# Edits to a minibinder against a polymerase nucleotidyl transferase domain-containing protein

The target was a polymerase nucleotidyl transferase domain-containing protein from unclassified Desulfobacteraceae.

Target sequence: MQKNTVSDINELGKYLNQIHFFSELNTDKVGIFGSFARGENANDIDLLLEEPVDYEALIRIRLRMEKDLDKKADFVIRKFANPIILHRAEKGFEICYEISEMTCFIA

Starting binder sequence: NEIEIEEEESKNPLYGINYYLFKSEGDEVELEIIMPNYSYSIRVRLRVSEKTAGKIFSRIIEAYKEGKISKEEIEKIVEEVISQ

The predicted pose of the binder on its target:
């Protein structure tokens, strides 16, 4: 598998749809926060998920993303997340959607 | 396979803190799940195949949602998945 270079939310959204991220996880959107979402040259991609989520598939998807993108993929599940982390996520937040009609906005 | 399940005293009273650490090493992955409660945390560390890790993770999350998290319940889940 070739490594892919993704540098912004639009490229990330295309990649996630290409690997079938949403159907594999049984979810329809994912929040992106942290330095990557702010447009910085980040070594991490911070992802926020809301249920439904296929937790068995999450392990597989994270490992694939880390291999493909050569970046850490830190998943946070909203229902189980520390409120401090949720507050931080909402200050710099983008959303990637299923079906290539990706609407990514800086919050 | 390497599996550790521990109860640890928590100095952080924030309920709902849930940490995931994912690593990949050879044909196995290291998965760490930390499930805080007010007075303690249950920490699960696994070094197993990717498939096994996924099954255990899913089972543990479902148990957590049902309020069935104890060291004994986690040990049962791991044993059931590995014995399959």
């Amino acid at each position: 598998m070739q490594k892919n270079t993704v540098s912004d939310i639009n490229e990330l959204g295309k990649y996630l749809n290409q690997i079938h991220f949403f159907s594999e996880l049984n979810t329809d959107k994912v929040g992106i926060f942290g330095s990557f979402a702010r447009g910085e040259n980040a070594n991490d991609i911070d992802l926020l998920l809301e249920e439904p989520v296929d937790y068995e598939a999450l392990i597989r998807i994270r490992l694939r993303m880390e291999k493909d993108l050569d970046k850490k993929a830190d998943f946070v599940i909203r229902k189980f997340a520390n409120p401090i982390i949720l507050h931080r996520a909402e200050k710099g937040f983008e959303i990637c959607y299923e079906i290539s009609e990706m609407t990514c906005f800086i919050a | 396979n390497e599996i550790e399940i521990e109860e640890e005293e928590s100095k952080n009273p924030l309920y709902g803190i849930n940490y995931y650490l994912f690593k990949s090493e050879g044909d196995e992955v290291e998965l760490e799940i930390i499930m805080p409660n007010y007075s303690y945390s249950i920490r699960v560390r696994l070094r197993v195949s990717e498939k096994t890790a996924g099954k255990i993770f899913s089972r543990i999350i479902e148990a957590y949602k049902e309020g069935k998290i104890s060291k004994e319940e986690i040990e049962k889940i791991v044993e059931e998945v590995i014995s399959q």

All structures and binding effects were model predictions, and experiments might show otherwise.

1. Glutamate in place of binder Tyr20 was predicted to strengthen binding. On the binder's second strand, tyrosine had only grazed target Arg62, whereas glutamate formed salt bridges with target Arg62 and Lys72, apparently outweighing the like charge of target Asp74 nearby. Binder Tyr19 also gained packing against target Leu58 and a hydrogen bond to the backbone of target Phe75. This variant became the running best.

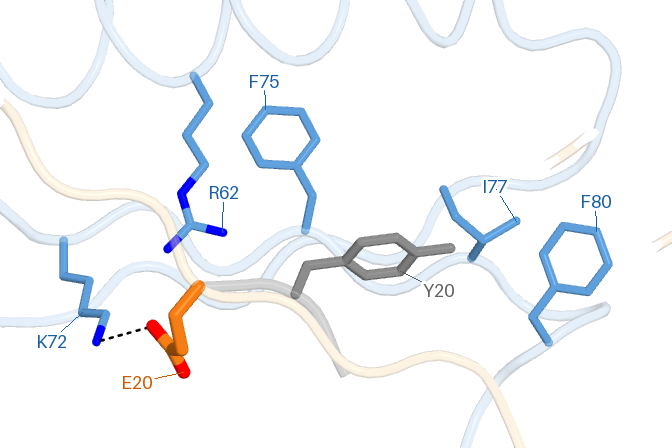
Glutamate (orange) in place of binder Tyr20 (gray), with target Arg62, Lys72 and Phe75 (blue). Each close-up shows one of several predicted models, with close polar atoms joined by dashes; some don't hold up in repeat predictions, and the text doesn't count them.

2. Glutamate in place of binder Leu21, with methionine in place of both Glu50 and Lys65, ranked far lower than the running best. Leu21 had rested against target Ile59, Arg62 and Leu63, Glu50 against target Arg60 and Leu63, and Lys65 had paired with target Glu51. No reliable complex emerged, and the edits' effects were inseparable.

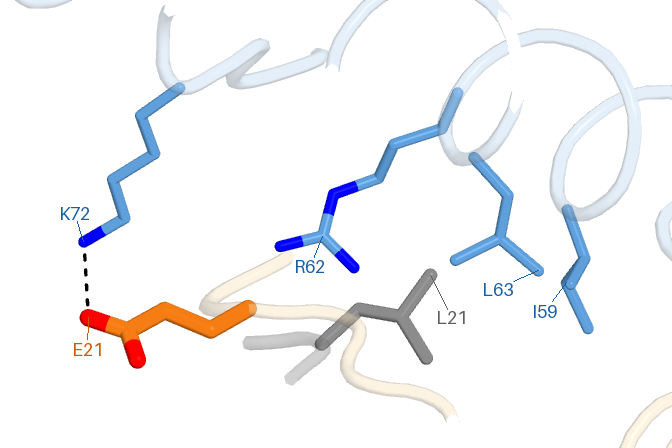
Glutamate in place of binder Leu21, with target Ile59, Arg62, Leu63 and Lys72.

3. Lysine in place of binder Leu21 was expected to hurt greatly. The binder could no longer be placed with confidence, probably because a positive charge suited neither the hydrophobic target Ile59 and Leu63 nor the adjoining Arg62.

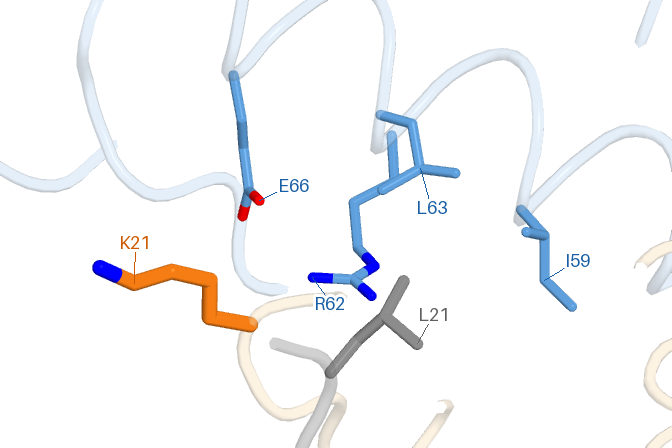
Lysine in place of binder Leu21, with target Ile59, Arg62, Leu63 and Glu66.

4. Asparagine in place of binder Lys65 ranked about level with the running best and was not kept. A salt bridge to target Glu51 and packing against target Phe80 gave way to hydrogen bonds with target Glu51 and Lys79, which may have compensated.

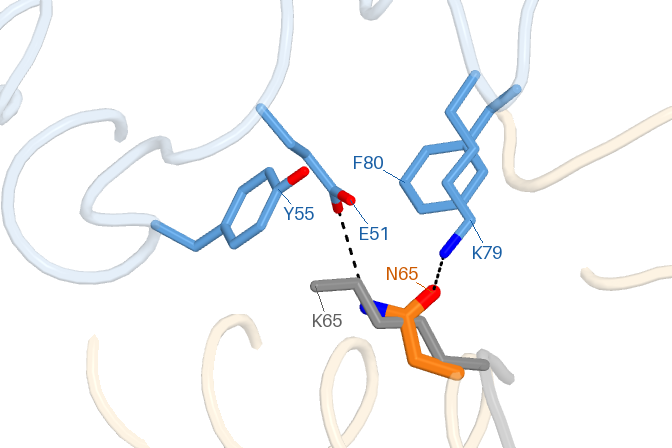
Asparagine in place of binder Lys65, with target Glu51, Lys79 and Phe80.

5. In the binder's first helix, aspartate in place of Glu50, tyrosine in place of Gly54 and valine in place of Phe57 were predicted to weaken binding sharply. No dependable pose resulted. Gly54 had lain just within reach of target Tyr55, Glu56 and Ile59, so a large ring may not have fitted, while the shorter side chains at 50 and 57 may have lost packing.

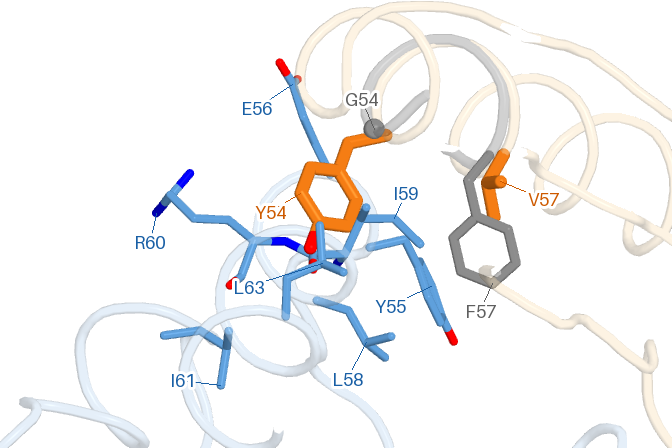
Valine in place of binder Phe57 and tyrosine in place of Gly54, overlaid on the earlier pose, with target Tyr55, Glu56 and Ile59.

6. Valine in place of binder Ile17 left predicted binding essentially unchanged and was not adopted. This loop residue had packed against target Phe80 and shared a backbone hydrogen bond with it, whereas valine only brushed it. The contacts did not explain why this went unpenalized.

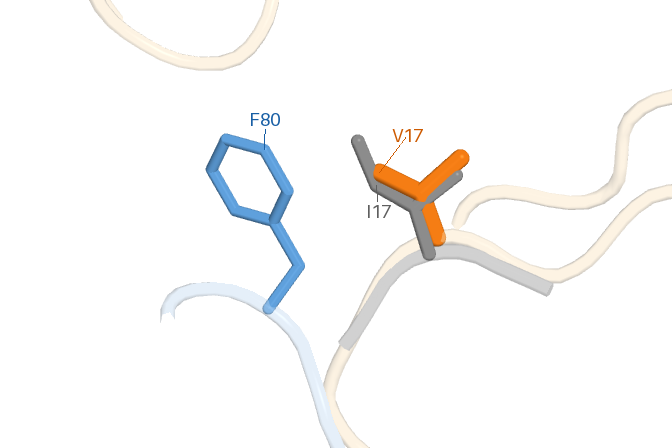
Valine in place of binder Ile17, with target Phe80.

7. With proline in place of binder Glu20 and histidine in place of Tyr64, the variant was expected to be a much weaker binder. Its placement was uncertain. Proline removed the charge that paired with target Arg62 and Lys72 and may have distorted the strand, while histidine may have covered target Phe80 less well than tyrosine had.

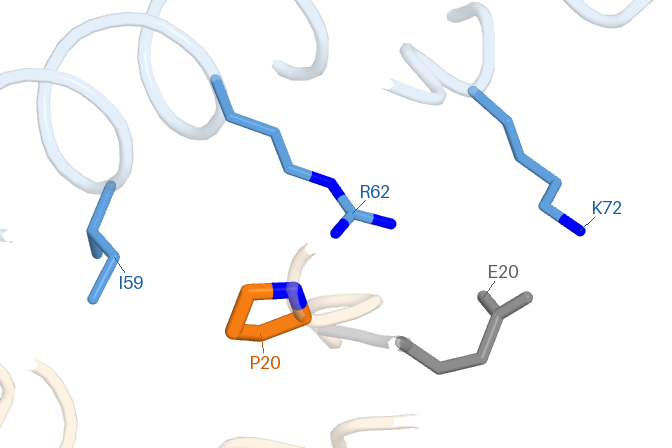
Proline in place of binder Glu20, with target Ile59, Arg62 and Lys72.

8. Asparagine in place of binder Glu50 and phenylalanine in place of Tyr64 ranked far lower. Glutamate's packing against target Arg60 and Leu63 became glancing contact with Ile59 and Leu63, and binder Ser58 lost its packing against target Glu56. Phenylalanine still met target Phe80, which pointed to position 50 without isolating it.

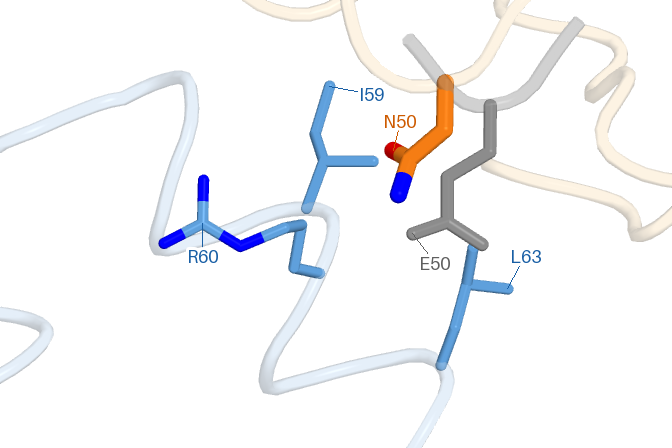
Asparagine in place of binder Glu50, with target Ile59, Arg60 and Leu63.

9. Leucine in place of binder Tyr15, tyrosine in place of Phe57 and phenylalanine in place of Tyr64 were together expected to hurt severely. The original residues had contacted the target at Pro83, at Tyr55 and Ile59, and at Phe80, respectively. Without a trustworthy model of the new complex, the cause remained unclear.

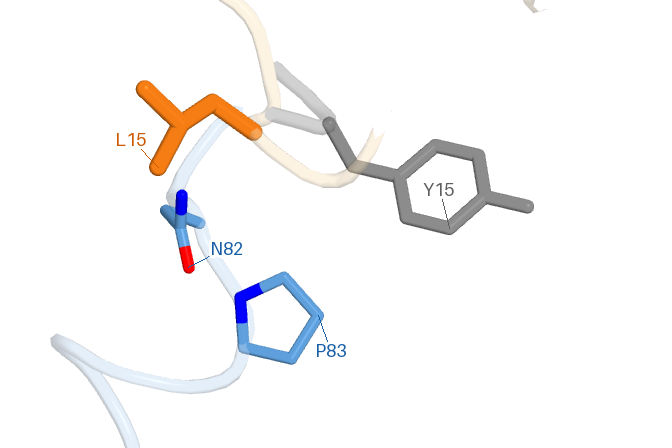
Leucine in place of binder Tyr15, overlaid on the earlier pose, with target Asn82 and Pro83.

10. Tyrosine in place of binder Glu20 and isoleucine in place of Leu21 were predicted to weaken binding. Isoleucine retained leucine's contacts with target Ile59, Arg62 and Leu63. The likelier cause was the reversal of the first edit, which removed the salt bridges to target Arg62 and Lys72.

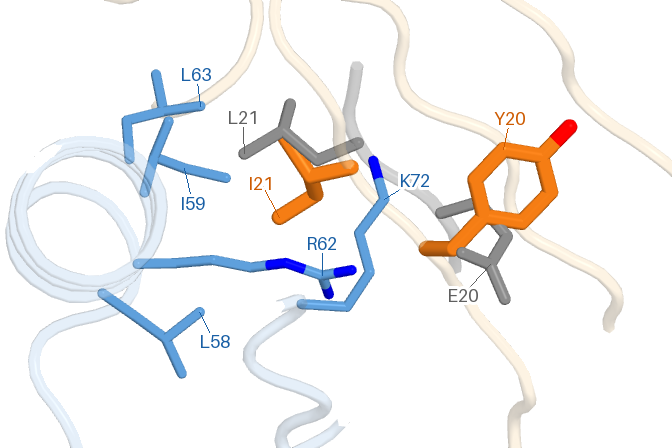
Tyrosine in place of binder Glu20 and isoleucine in place of Leu21, with target Ile59, Arg62, Leu63 and Lys72.

11. Phenylalanine in place of binder Tyr19, valine in place of Leu21 and isoleucine in place of Val78 ranked far higher, and all were carried forward. Phe19 gave up the hydrogen bond to target Phe75 but kept packing against target Leu58, Arg62 and Phe75, adding contact with Ile59 and a backbone hydrogen bond to Arg62. Val21 held target Arg62 and Leu63 but released Ile59, and binder Ile78 made no lasting target contact.

Elsewhere, binder Leu14 reached target Ile85, and binder Tyr15 reached target Val76 and Ile85. Binder Ile17 lost its backbone bond to target Phe80, and binder Val29 its contact with target Leu63. A less polar ring beside a smaller neighbor may have fitted this hydrophobic patch better, though no edit was tested alone.

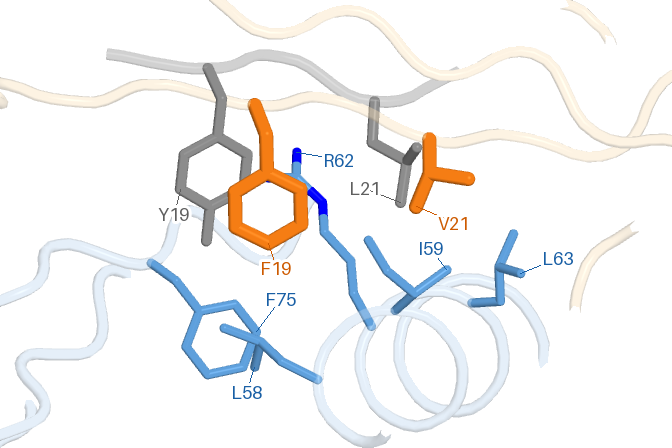
Phenylalanine in place of binder Tyr19 and valine in place of Leu21, with target Leu58, Ile59, Arg62, Leu63 and Phe75.

12. Valine in place of binder Asn12, serine in place of Leu14 and leucine in place of Phe57 were expected to give a much weaker binder. Both loop positions disengaged, sacrificing Leu14's backbone hydrogen bond with target Asn82 and its packing against target Ile84 and Ile85. Leu57 still met target Tyr55 and Ile59, but binder Phe19 lost target Ile59 and Phe75, and binder Ser58 lost target Glu56, suggesting a broadly loosened interface.

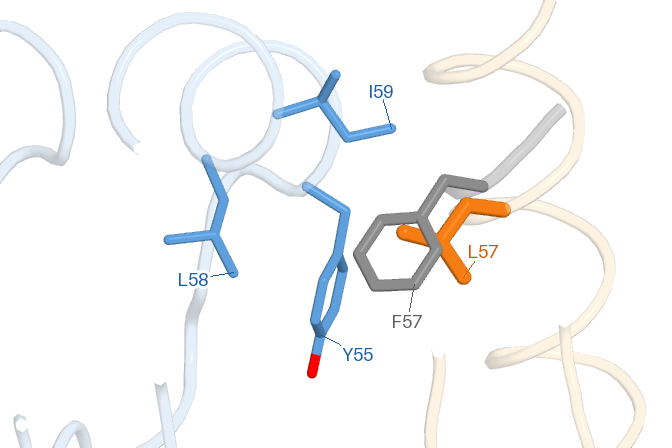
Leucine in place of binder Phe57, with target Tyr55, Leu58 and Ile59.

13. Valine in place of binder Ala53 and leucine in place of Ser58 ranked far lower. Ala53 had skimmed target Ile59, and Ser58 had sat against target Tyr55 and Glu56. Larger side chains may have crowded the facing helices, but no reliable pose was available to confirm it.

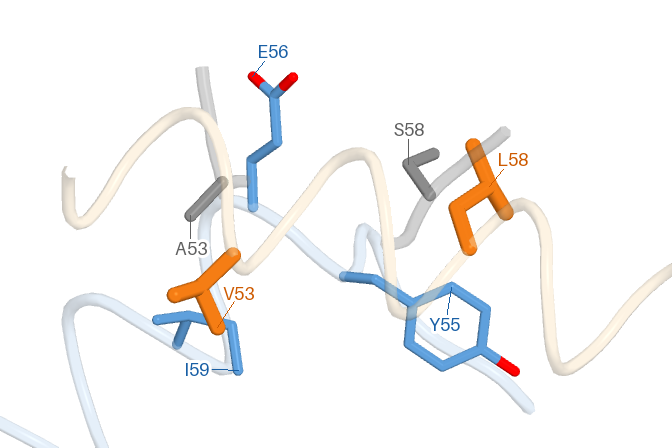
Valine in place of binder Ala53 and leucine in place of Ser58, with target Tyr55, Glu56 and Ile59.

14. Valine in place of binder Phe19, proline in place of Leu31 and glutamate in place of Lys65 were predicted to weaken binding greatly. The binding geometry was unresolved, and each edit was a plausible cause. Valine removed a well-packed ring, proline could disrupt the binder's third strand, and glutamate could repel target Glu51.

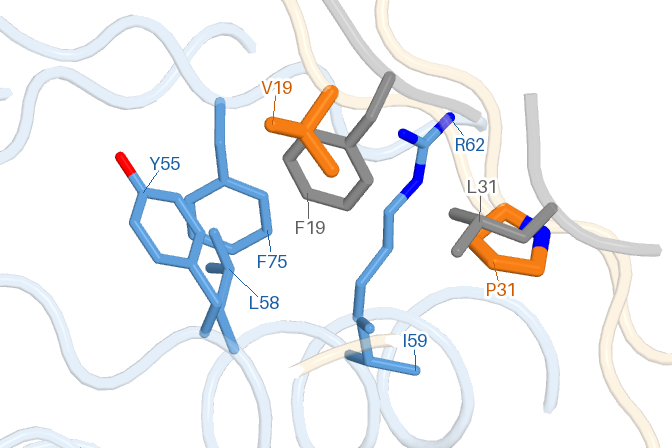
Valine in place of binder Phe19 and proline in place of Leu31, with target Leu58, Ile59, Arg62 and Phe75.

15. Alanine in place of binder Tyr15 and leucine in place of Ile17 were expected to help, and the variant became the running best. Alanine only grazed target Asn82, giving up tyrosine's hydrogen bond to target Asp46 and its packing against target Val76 and Ile85. Leu17 kept packing against target Phe80 and restored the backbone hydrogen bond to it, while binder Leu14 exchanged target Ile85 for Pro83. A better-seated loop may have outweighed the losses.

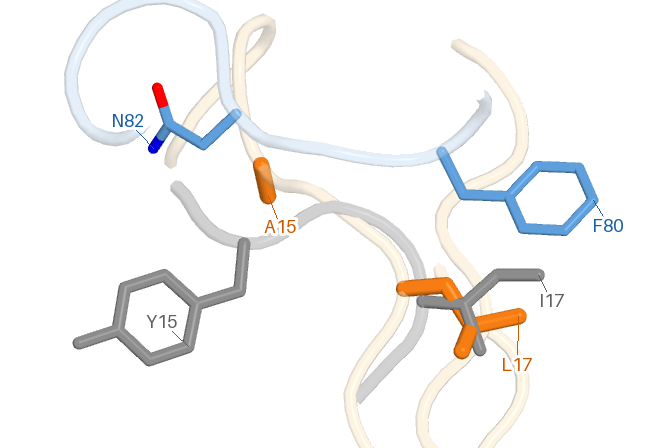
Alanine in place of binder Tyr15 and leucine in place of Ile17, with target Phe80 and Asn82 and the old binder overlaid on the new pose.

16. Alanine in place of binder Phe57 ranked far lower. It removed the ring that had lain against target Tyr55 and Ile59, and no convincing complex remained. This single edit suggested that the binder's helix depended on hydrophobic bulk here.

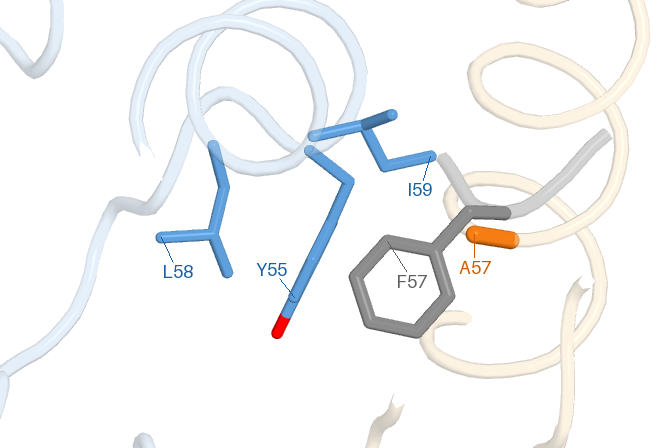
Alanine in place of binder Phe57, with target Tyr55, Leu58 and Ile59.

17. Proline in place of binder Lys51 and arginine in place of Lys55 were expected to make little difference and were not retained. Position 51 stayed in marginal contact with target Glu56, and Arg55 packed against that residue more fully than lysine had. Any gain may have been offset as binder Leu14 lost contact with target Pro83.

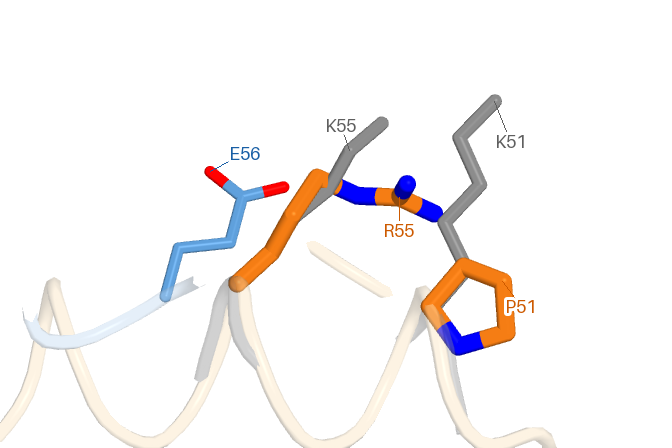
Proline in place of binder Lys51 and arginine in place of Lys55, with target Glu56.

Variant 15 was the best overall and was expected to be a much stronger binder than the starting design. Its new residues were Ala15, Leu17, Phe19, Glu20, Val21 and Ile78, and its interface was predicted with confidence.

Final binder sequence: NEIEIEEEESKNPLAGLNFEVFKSEGDEVELEIIMPNYSYSIRVRLRVSEKTAGKIFSRIIEAYKEGKISKEEIEKIIEEVISQ

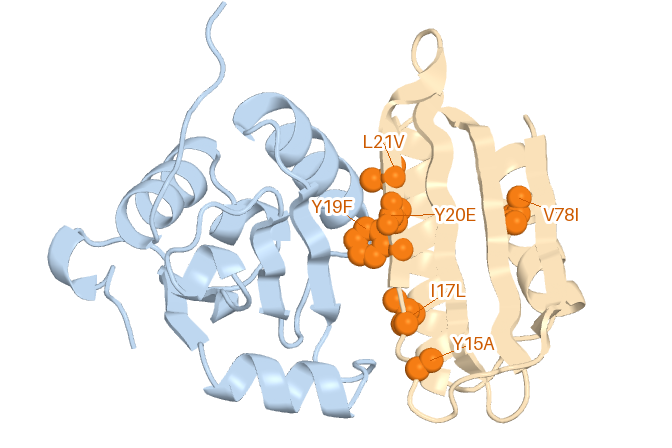
The final complex, with the target pale blue, the binder pale orange and side chains that differ from the start as orange spheres.

The predictions favored a binder strand with hydrophobic residues flanking an acidic one: Phe19 and Val21 against the target patch of Leu58, Ile59, Arg62, Leu63 and Phe75, and Glu20 paired with target Lys72. On the binder's helix, they favored a large nonpolar Phe57 against target Tyr55 and Ile59 and, on evidence from combined edits only, glutamate at 50 and small residues at 53, 54 and 58. Binder Leu17, Ile61 and Tyr64 supplied hydrophobic contact with target Phe80, as binder Leu14 did with target Pro83 and Ile84. Position 65 accepted either lysine or asparagine as a partner for target Glu51. The predictions most clearly disfavored lysine at binder position 21 and alanine at 57. Glutamate at 21, serine at 14 and proline within the strands also appeared unfavorable, although each was tried only alongside other edits.